A phenylalanine on a β-strand, near two arginines, marked the site on small ubiquitin-related modifier (SUMO) against which this series of antibody Fv variants was ranked. All structures and binding effects described here were computed, not measured.

Target sequence: MAEEKPKEGVKTENDHINLKVAGQDGSVVQFKINRHTPLSKLMKAYCERQGLSMRQIRFRFDGQPINETDTPAQLATEDDDTIVVFQQQT

Starting Fv: VH: QVQLVQSGAEVKKPGASVKVSCKASGYTSTKYWINWVRQAPRQGLEWMGMILPVSGVTRYAQKFKDRVTMTRDTSTSTVYMELSSLRSEDTAVYYCARSESIGGGYQSLKYWGQGTLVTVSS VL: DIVMTQTPLSLSVTPGQPASISCRSSESLYLFDGLHALYWYLHKPGQPPQLLIYLASKRASGVPDRFSGSGSGTDFTLKISRVEAEDVGVYYCMQDLDLPPTFGGGTKVEIK

Computed backbone of the complex, before any changes:
């Protein structure tokens, strides 16, 4: 499960990074996630926090859609990188 | 200046494999996706897949997933596309193209290799 | 997969006259704020494809202002206000909303 970022200055294992999720409304939510954990956990946590369903939104990193099985390691995300969220038009 | 330079033309028989290289220069980041797009004679453009060189993660078009393998060698800034079990229908010009961030989480294919003609004939 | 349909298949244009190319997608390409995941490429003989328009309406760097893109939802248009000899080639629309990215069938533009 993705966690919110710990207090600044704490050095953690190489297997964890902090990621930001930015909405189109200017909101930013930070998550701490293991580099080998599927990003679907982060996406589900974001949707839960925002009161949204996975069907309503899309997630992109570096302009590419994120697959549910992609991990931070596979996409080479770095600490404090940003995932952008878009509303799906229905 | 960003450049993508591909290996030379190839002639293959049906059933063989071909491996096309795409060497990048003018930038050092391994975090740009490299796409492969082909064009058969008198046909349109067709996306085959892409690879992220830093990790080697790939995404393939369903049509090609059983026959295509994309790999990279980051020490030489080169990606490879290998297509197996070649058929005459695979005769095409094969392009590599770098995904380019255009801000705001959007991307485009701005930088393209010169193309590699692969001819499959008996 | 999102199917992209281009019309016409070819155009023969007198130099200096306008040209218009239509692209229709099988699904909406809307992203947000009026932006659409729709791109236009020009493929000139002997050259790799060249990006002309991104996000339906924005010109890529170095592309002359005689090229313009418009449209929304599933219907998109590329216009060339005055066709020049250097504009000869095959024009493709492409969507990048979902994987796989898909291209239209192309529109060949020739000079009369």
């Amino acid at each position: 499960m993705a966690e919110e970022k710990p207090k600044e200055g704490v050095k953690t294992e190489n297997d964890h990074i902090n990621l930001k999720v930015a909405g189109q409304d200017g909101s930013v939510v930070q998550f701490k996630i293991n580099r080998h954990t599927p990003l679907s956990k982060l996406m589900k946590a974001y949707c839960e926090r925002q009161g949204l369903s996975m069907r309503q939104i899309r997630f992109r990193f570096d302009g590419q859609p994120i697959n549910e099985t992609d991990t931070p390691a596979q996409l080479a995300t770095e600490d404090d990188d940003t995932i952008v969220v878009f509303q799906q038009q229905t | 200046q960003v450049q993508l330079v591909q290996s030379g033309a190839e002639v293959k028989k049906p059933g063989a494999s071909v491996k096309v290289s795409c060497k990048a220069s003018g930038y050092t980041s391994t975090k740009y996706w490299i796409n492969w797009v082909r064009q058969a004679p008198r046909q349109g453009l067709e996306w085959m897949g892409m690879i992220l060189p830093v990790s080697g993660v790939t995404r393939y078009a369903q049509k090609f997933k059983d026959r295509v393998t994309m790999t990279r060698d980051t020490s030489t800034s080169t990606v490879y596309m290998e297509l197996s079990s070649l058929r005459s229908e695979d005769t095409a010009v094969y392009y590599c193209a770098r995904s380019e961030s255009i801000g705001g989480g959007y991307q485009s294919l701005k930088y393209w290799g010169q193309g590699t003609l692969v001819t499959v004939s008996s | 997969d999102i199917v992209m349909t281009q019309t016409p298949l070819s155009l023969s244009v007198t130099p200096g006259q306008p040209a218009s190319i239509s692209c229709r997608s099988s699904e909406s390409l809307y992203l947000f704020d009026g932006l659409h995941a729709l791109y236009w490429y020009l493929h000139k003989p002997g050259q790799p494809p060249q990006l002309l328009i991104y996000l339906a309406s924005k010109r890529a760097s170095g592309v002359p202002d005689r090229f313009s893109g418009s449209g929304s939802g599933t219907d998109f248009t590329l216009k060339i206000s005055r066709v020049e000899a250097e504009d000869v080639g095959v024009y493709y629309c492409m969507q990048d909303l979902d994987l796989p990215p898909t291209f239209g069938g192309g529109t060949k533009v020739e000079i009369k």

Numbering ran sequentially along each chain. Each mutant was built on, and compared with, the best design so far, called the baseline.

## Mutant 1: CDR-L1

When light-chain Phe32Glu was modeled, the complex was stabilized. The starting Fv had no reliable placement on the target, whereas the mutant docked with Glu32 against target Gln24 and Phe86. A polar side chain may have suited that spot, though no earlier contacts were available for comparison. This became the baseline.

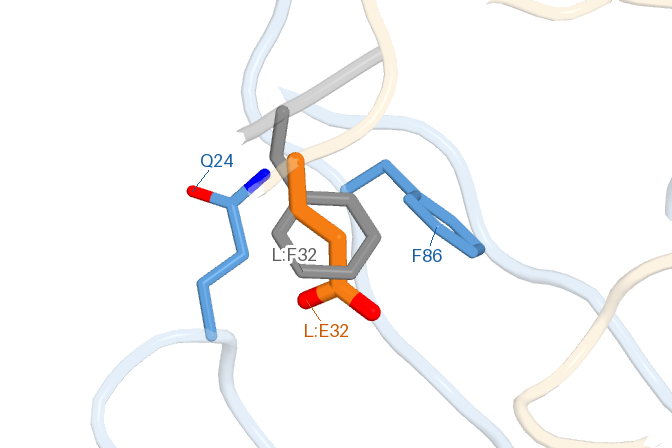
Light-chain Phe32Glu, with the old side chain gray, the new one orange, and target Gln24 and Phe86 blue. Each close-up shows one of several predicted models, with close polar atoms joined by dashes; some don't hold up in repeat predictions, and the text doesn't count them.

## Mutant 2: CDR-H1

Computationally, the Fv carrying heavy-chain Trp33Tyr bound less well than the baseline. The tryptophan had rested on target Gln64, and with tyrosine no dependable pose emerged. The smaller ring probably could not replace the broad indole surface, and Trp33 stayed.

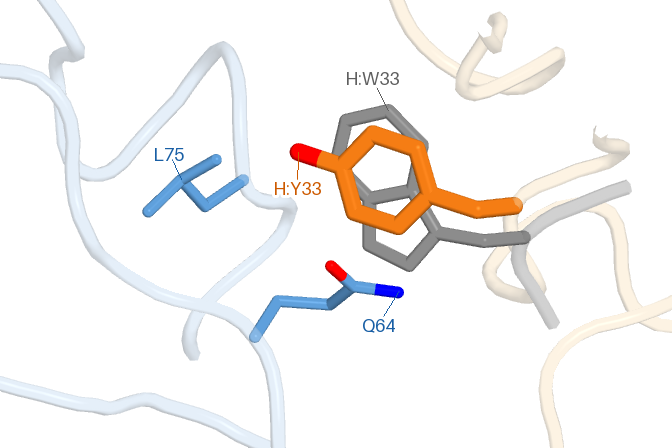
Heavy-chain Trp33Tyr beside target Gln64 and Leu75.

## Mutant 3: CDR-H3 and CDR-L3

Predicted binding after heavy-chain Gln107His and light-chain Asp96Tyr/Asp98Trp was far weaker. Heavy-chain Gln107 had lain against target Gly63 and Gln64. Light-chain Asp96 had made a backbone hydrogen bond to target Arg60, and light-chain Asp98 a salt bridge with target Arg58. The mutant could not be placed confidently and was dropped. Swapping acids for bulky aromatics beside two arginines was a plausible cause, but no replacement was isolated.

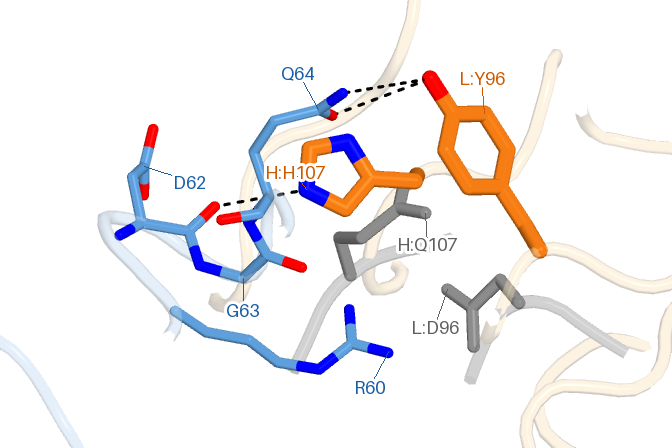
Heavy-chain Gln107His and light-chain Asp96Tyr near target Arg60, Asp62, Gly63 and Gln64.

## Mutant 4: CDR-H3 and CDR-L1

For heavy-chain Gly104Lys/Gly105Trp with light-chain Glu27Trp, the predicted verdict was a gain. Both glycines had only grazed the target. Lys104 now met target Val84, while Trp105 covered target Arg60, Val84 and Phe86 and made a backbone hydrogen bond to that arginine. Light-chain position 27 traded a salt bridge with target Arg58 for packing on Gln88.

Elsewhere, heavy-chain Ser101 gained a hydrogen bond to target Asp62, and heavy-chain Ser99 lost one to target Gln64. Added packing may have outweighed the losses, and all three replacements were carried forward together.

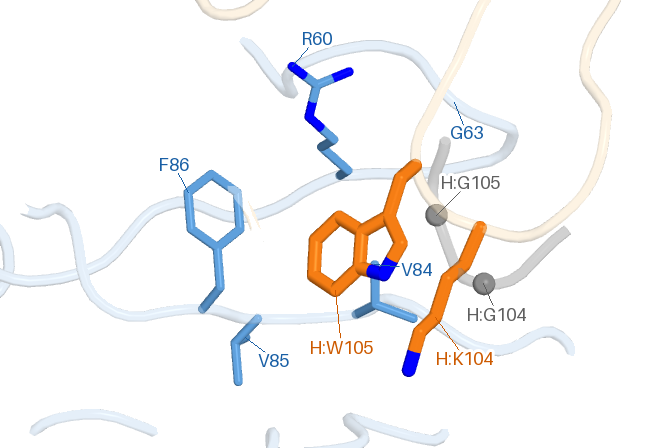
Heavy-chain Gly104Lys/Gly105Trp with target Arg60, Gly63, Val84 and Phe86.

## Mutant 5: CDR-H2

When heavy-chain Arg59Leu was modeled, the complex was severely destabilized. The arginine had formed a salt bridge with target Asp70 and a hydrogen bond to the backbone of target Pro65. Leucine could supply neither, which likely explained the absence of a credible pose. Arg59 was retained.

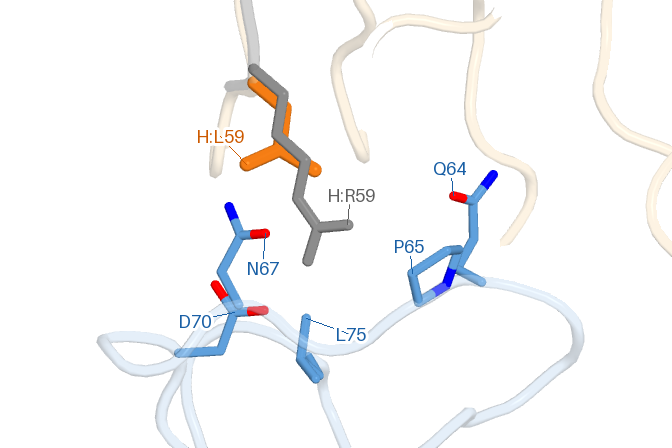
Heavy-chain Arg59Leu, laid onto the baseline's pose, near target Pro65 and Asp70.

## Mutant 6: CDR-L3

Computationally, the Fv carrying light-chain Asp98Glu bound comparably to the baseline. Either acid paired with target Arg58, suggesting that side-chain length mattered little while the charge was preserved. Asp98 remained.

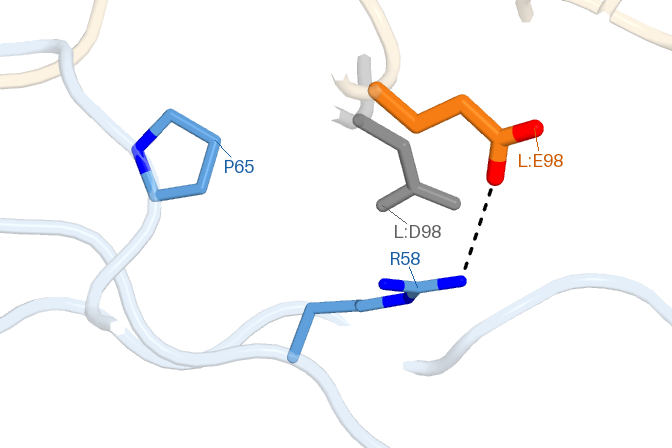
Light-chain Asp98Glu beside target Arg58 and Pro65.

## Mutant 7: CDR-H2

Predicted binding after heavy-chain Val57His was stronger. Valine had simply leaned on target Gln74. Histidine kept that contact and added a hydrogen bond to target Asp70, probably the benefit of a polar ring near an acid. Heavy-chain Ser99 also regained its bond to target Gln64, although some packing elsewhere disappeared. His57 joined the baseline.

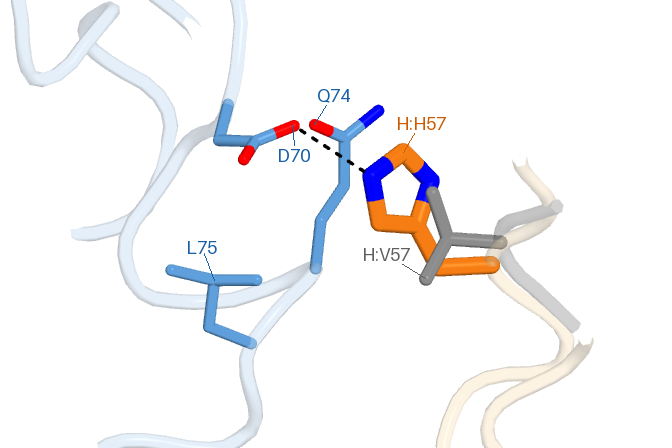
Heavy-chain Val57His with target Asp70, Gln74 and Leu75.

## Mutant 8: CDR-H2 and CDR-L1

For heavy-chain Leu52Ile with light-chain Tyr30Thr, the computed verdict was a large loss. The new residues still touched the same partners, target Leu75 and Gln89 respectively, so direct contacts did not explain it. Their β-branched shapes may have shifted the fit, since CDR-H3 lost its Ser99 hydrogen bond and some packing while other contacts formed. Neither was kept.

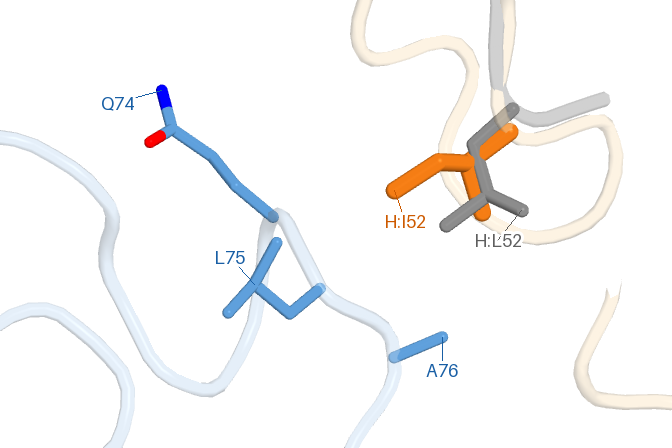
Heavy-chain Leu52Ile near target Gln74, Leu75 and Ala76.

## Mutant 9: CDR-H2

When heavy-chain His57Ser was modeled, the complex was greatly destabilized. Serine still lay against target Gln74 and even bonded to its backbone, but the hydrogen bond to target Asp70 vanished. Valine had also lacked that bond, suggesting that reaching the acid set histidine apart. His57 stayed.

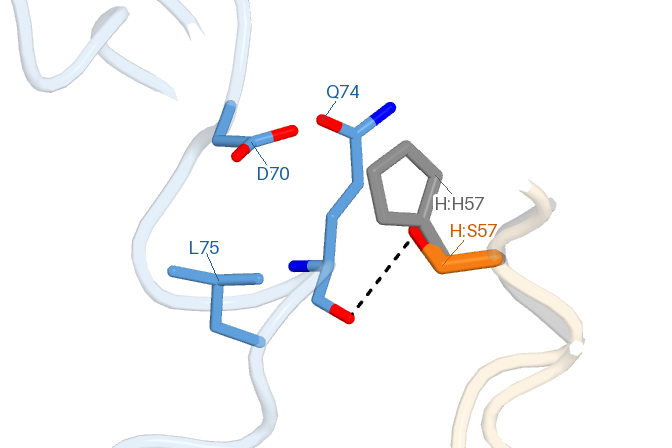
Heavy-chain His57Ser with target Asp70, Gln74 and Leu75.

## Mutant 10: CDR-H3, CDR-L1 and CDR-L3

Computationally, the Fv carrying heavy-chain Lys104Gly and light-chain Glu32Phe/Leu99Thr bound about as well as the baseline. Heavy-chain Lys104 had by then only brushed target Asp62 and Gly63, whereas glycine bonded backbone to backbone with Gly63. Light-chain position 32 switched from target Phe86 to Gln24, and light-chain position 99 largely withdrew from target Pro65. These effects may have cancelled or each been small. The baseline was unchanged.

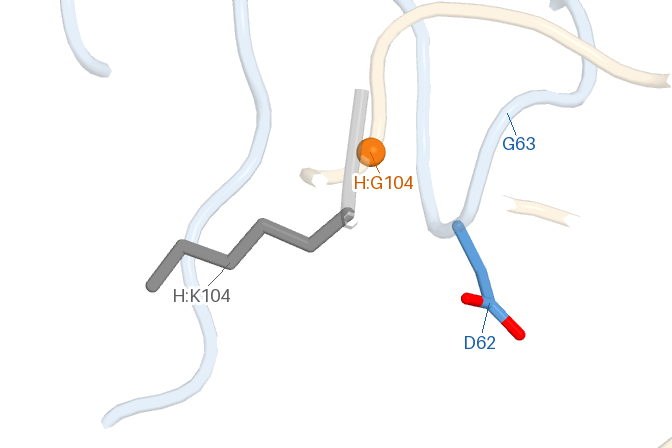
Heavy-chain Lys104Gly beside target Asp62 and Gly63.

## Mutant 11: CDR-H3

Predicted binding after heavy-chain Ser101Pro/Trp105Gly was stronger. Proline, like the baseline's serine, scarcely reached target Asp62. Heavy-chain position 105 gave up packing on target Val84 and recovered a backbone hydrogen bond to Arg60, absent from this baseline. Heavy-chain Lys104 settled against target Thr82, and light-chain Ser28 hydrogen-bonded to target Gln89. Rigid proline and flexible glycine may together have improved the loop's shape, and both were carried forward.

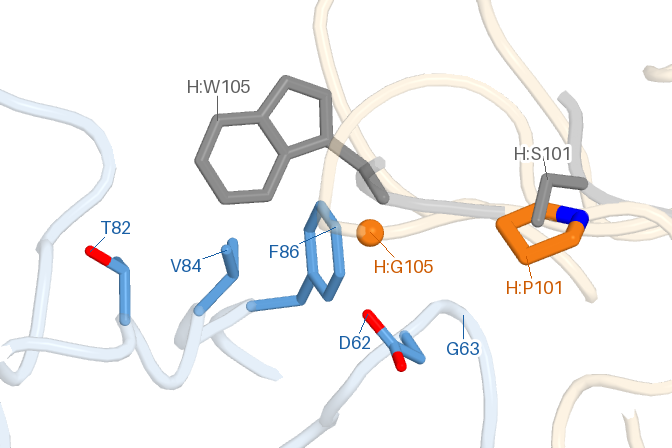
Heavy-chain Ser101Pro/Trp105Gly near target Asp62, Thr82, Val84 and Phe86.

## Mutant 12: CDR-H2 and CDR-L1

For heavy-chain Leu52Lys with light-chain Glu32Ile, the predicted verdict was a loss. Lysine preserved the packing on target Leu75, bonded to its backbone and paired with target Asp62. Isoleucine kept target Phe86 and added Gln24. However, heavy-chain Lys31 switched its salt bridge from target Glu78 to Asp62, and heavy-chain Lys104 lost its hold on target Gly63 and Thr82. That rearrangement, or partial burial of a charge, may have outweighed the new contacts. Both replacements were dropped.

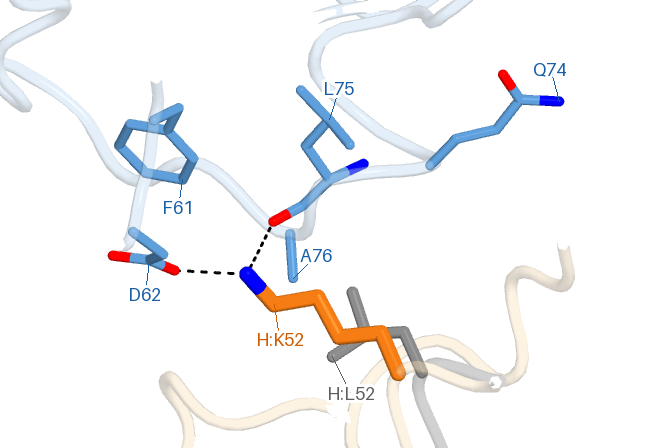
Heavy-chain Leu52Lys with target Phe61, Asp62 and Leu75.

## Mutant 13: CDR-H2

When heavy-chain Ser55Asn was modeled, the complex's stability was essentially unaffected. Serine had packed against target Gln74 and bonded to its backbone. Asparagine bonded to the backbones of both target Ala73 and Gln74, but that packing disappeared, as did the bond from light-chain Ser28 to target Gln89. The trade appeared even, and Ser55 remained.

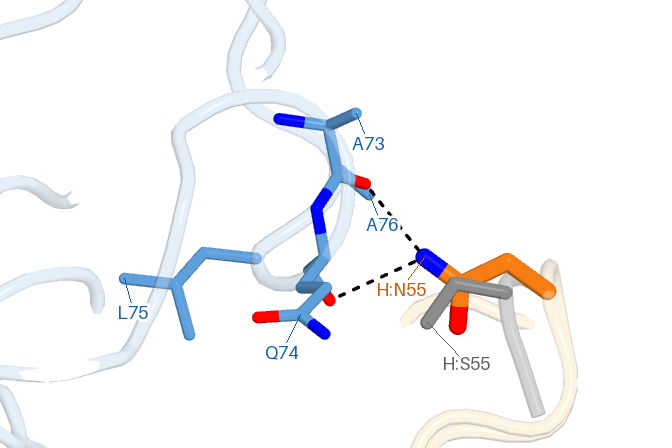
Heavy-chain Ser55Asn beside target Ala73 and Gln74.

## Mutant 14: CDR-H2

Computationally, the Fv carrying heavy-chain Val54Ile bound much like the baseline. Both residues merely skimmed target Ala76, so the extra carbon apparently found little to touch. Val54 was kept.

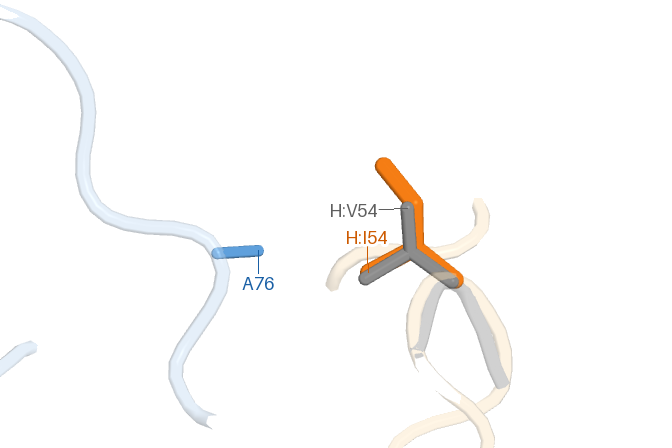
Heavy-chain Val54Ile near target Ala76.

## Mutant 15: CDR-L1

Predicted binding after light-chain Leu31Ile was far weaker. Isoleucine still rested on target Phe86 but lost leucine's backbone hydrogen bond to target Gln24. Heavy-chain Lys104 also lost its contacts with target Gly63 and Thr82, and light-chain Ser28 its bond to target Gln89. Branching near the backbone may have distorted the loop and shifted the Fv. Leu31 stayed.

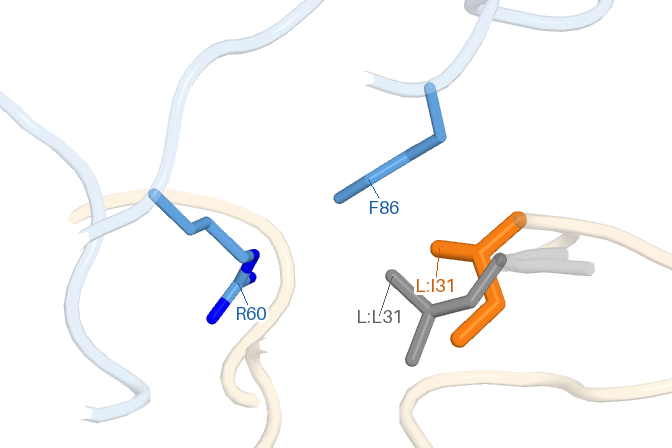
Light-chain Leu31Ile with target Arg60 and Phe86.

## The best design

Mutant 11 ranked highest, with predicted binding far better than the start's. It carried heavy-chain Val57His/Ser101Pro/Gly104Lys and light-chain Glu27Trp/Phe32Glu, and its interface was modeled with confidence.

Final Fv: VH: QVQLVQSGAEVKKPGASVKVSCKASGYTSTKYWINWVRQAPRQGLEWMGMILPVSGHTRYAQKFKDRVTMTRDTSTSTVYMELSSLRSEDTAVYYCARSEPIGKGYQSLKYWGQGTLVTVSS VL: DIVMTQTPLSLSVTPGQPASISCRSSWSLYLEDGLHALYWYLHKPGQPPQLLIYLASKRASGVPDRFSGSGSGTDFTLKISRVEAEDVGVYYCMQDLDLPPTFGGGTKVEIK

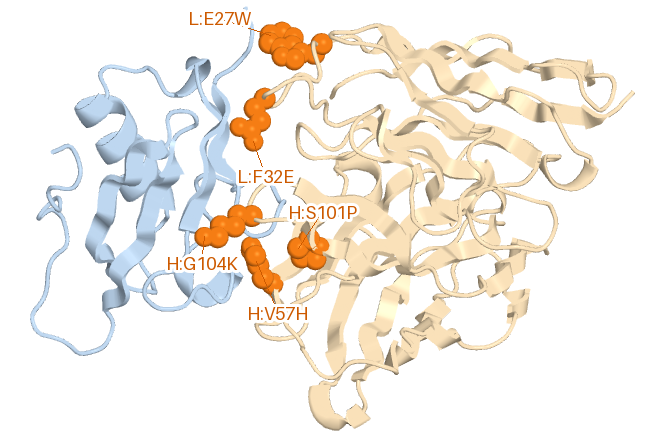
The final complex, with the target pale blue, the Fv pale orange, and side chains differing from the start as orange spheres.

## What the predictions favored

On the heavy chain, the predictions favored Arg59 and His57 as polar partners for target Asp70, a broad Trp33 on target Gln64, and Leu52 on target Leu75. In CDR-H3 they favored Pro101 together with Gly105, with the loop's backbone bonding to target Arg60 and Gly63.

On the light chain, they favored Leu31 against target Phe86 and Gln24, and acids at positions 96 and 98 facing target Arg60 and Arg58. Either acid served at 98, and Glu32 helped initially without proving indispensable.

The changes to avoid were smaller side chains at heavy-chain positions 33, 57 and 59, and isoleucine at light-chain 31. Evidence from combined replacements also argued against aromatics in place of the CDR-L3 acids, and against β-branched residues at heavy-chain 52 and light-chain 30.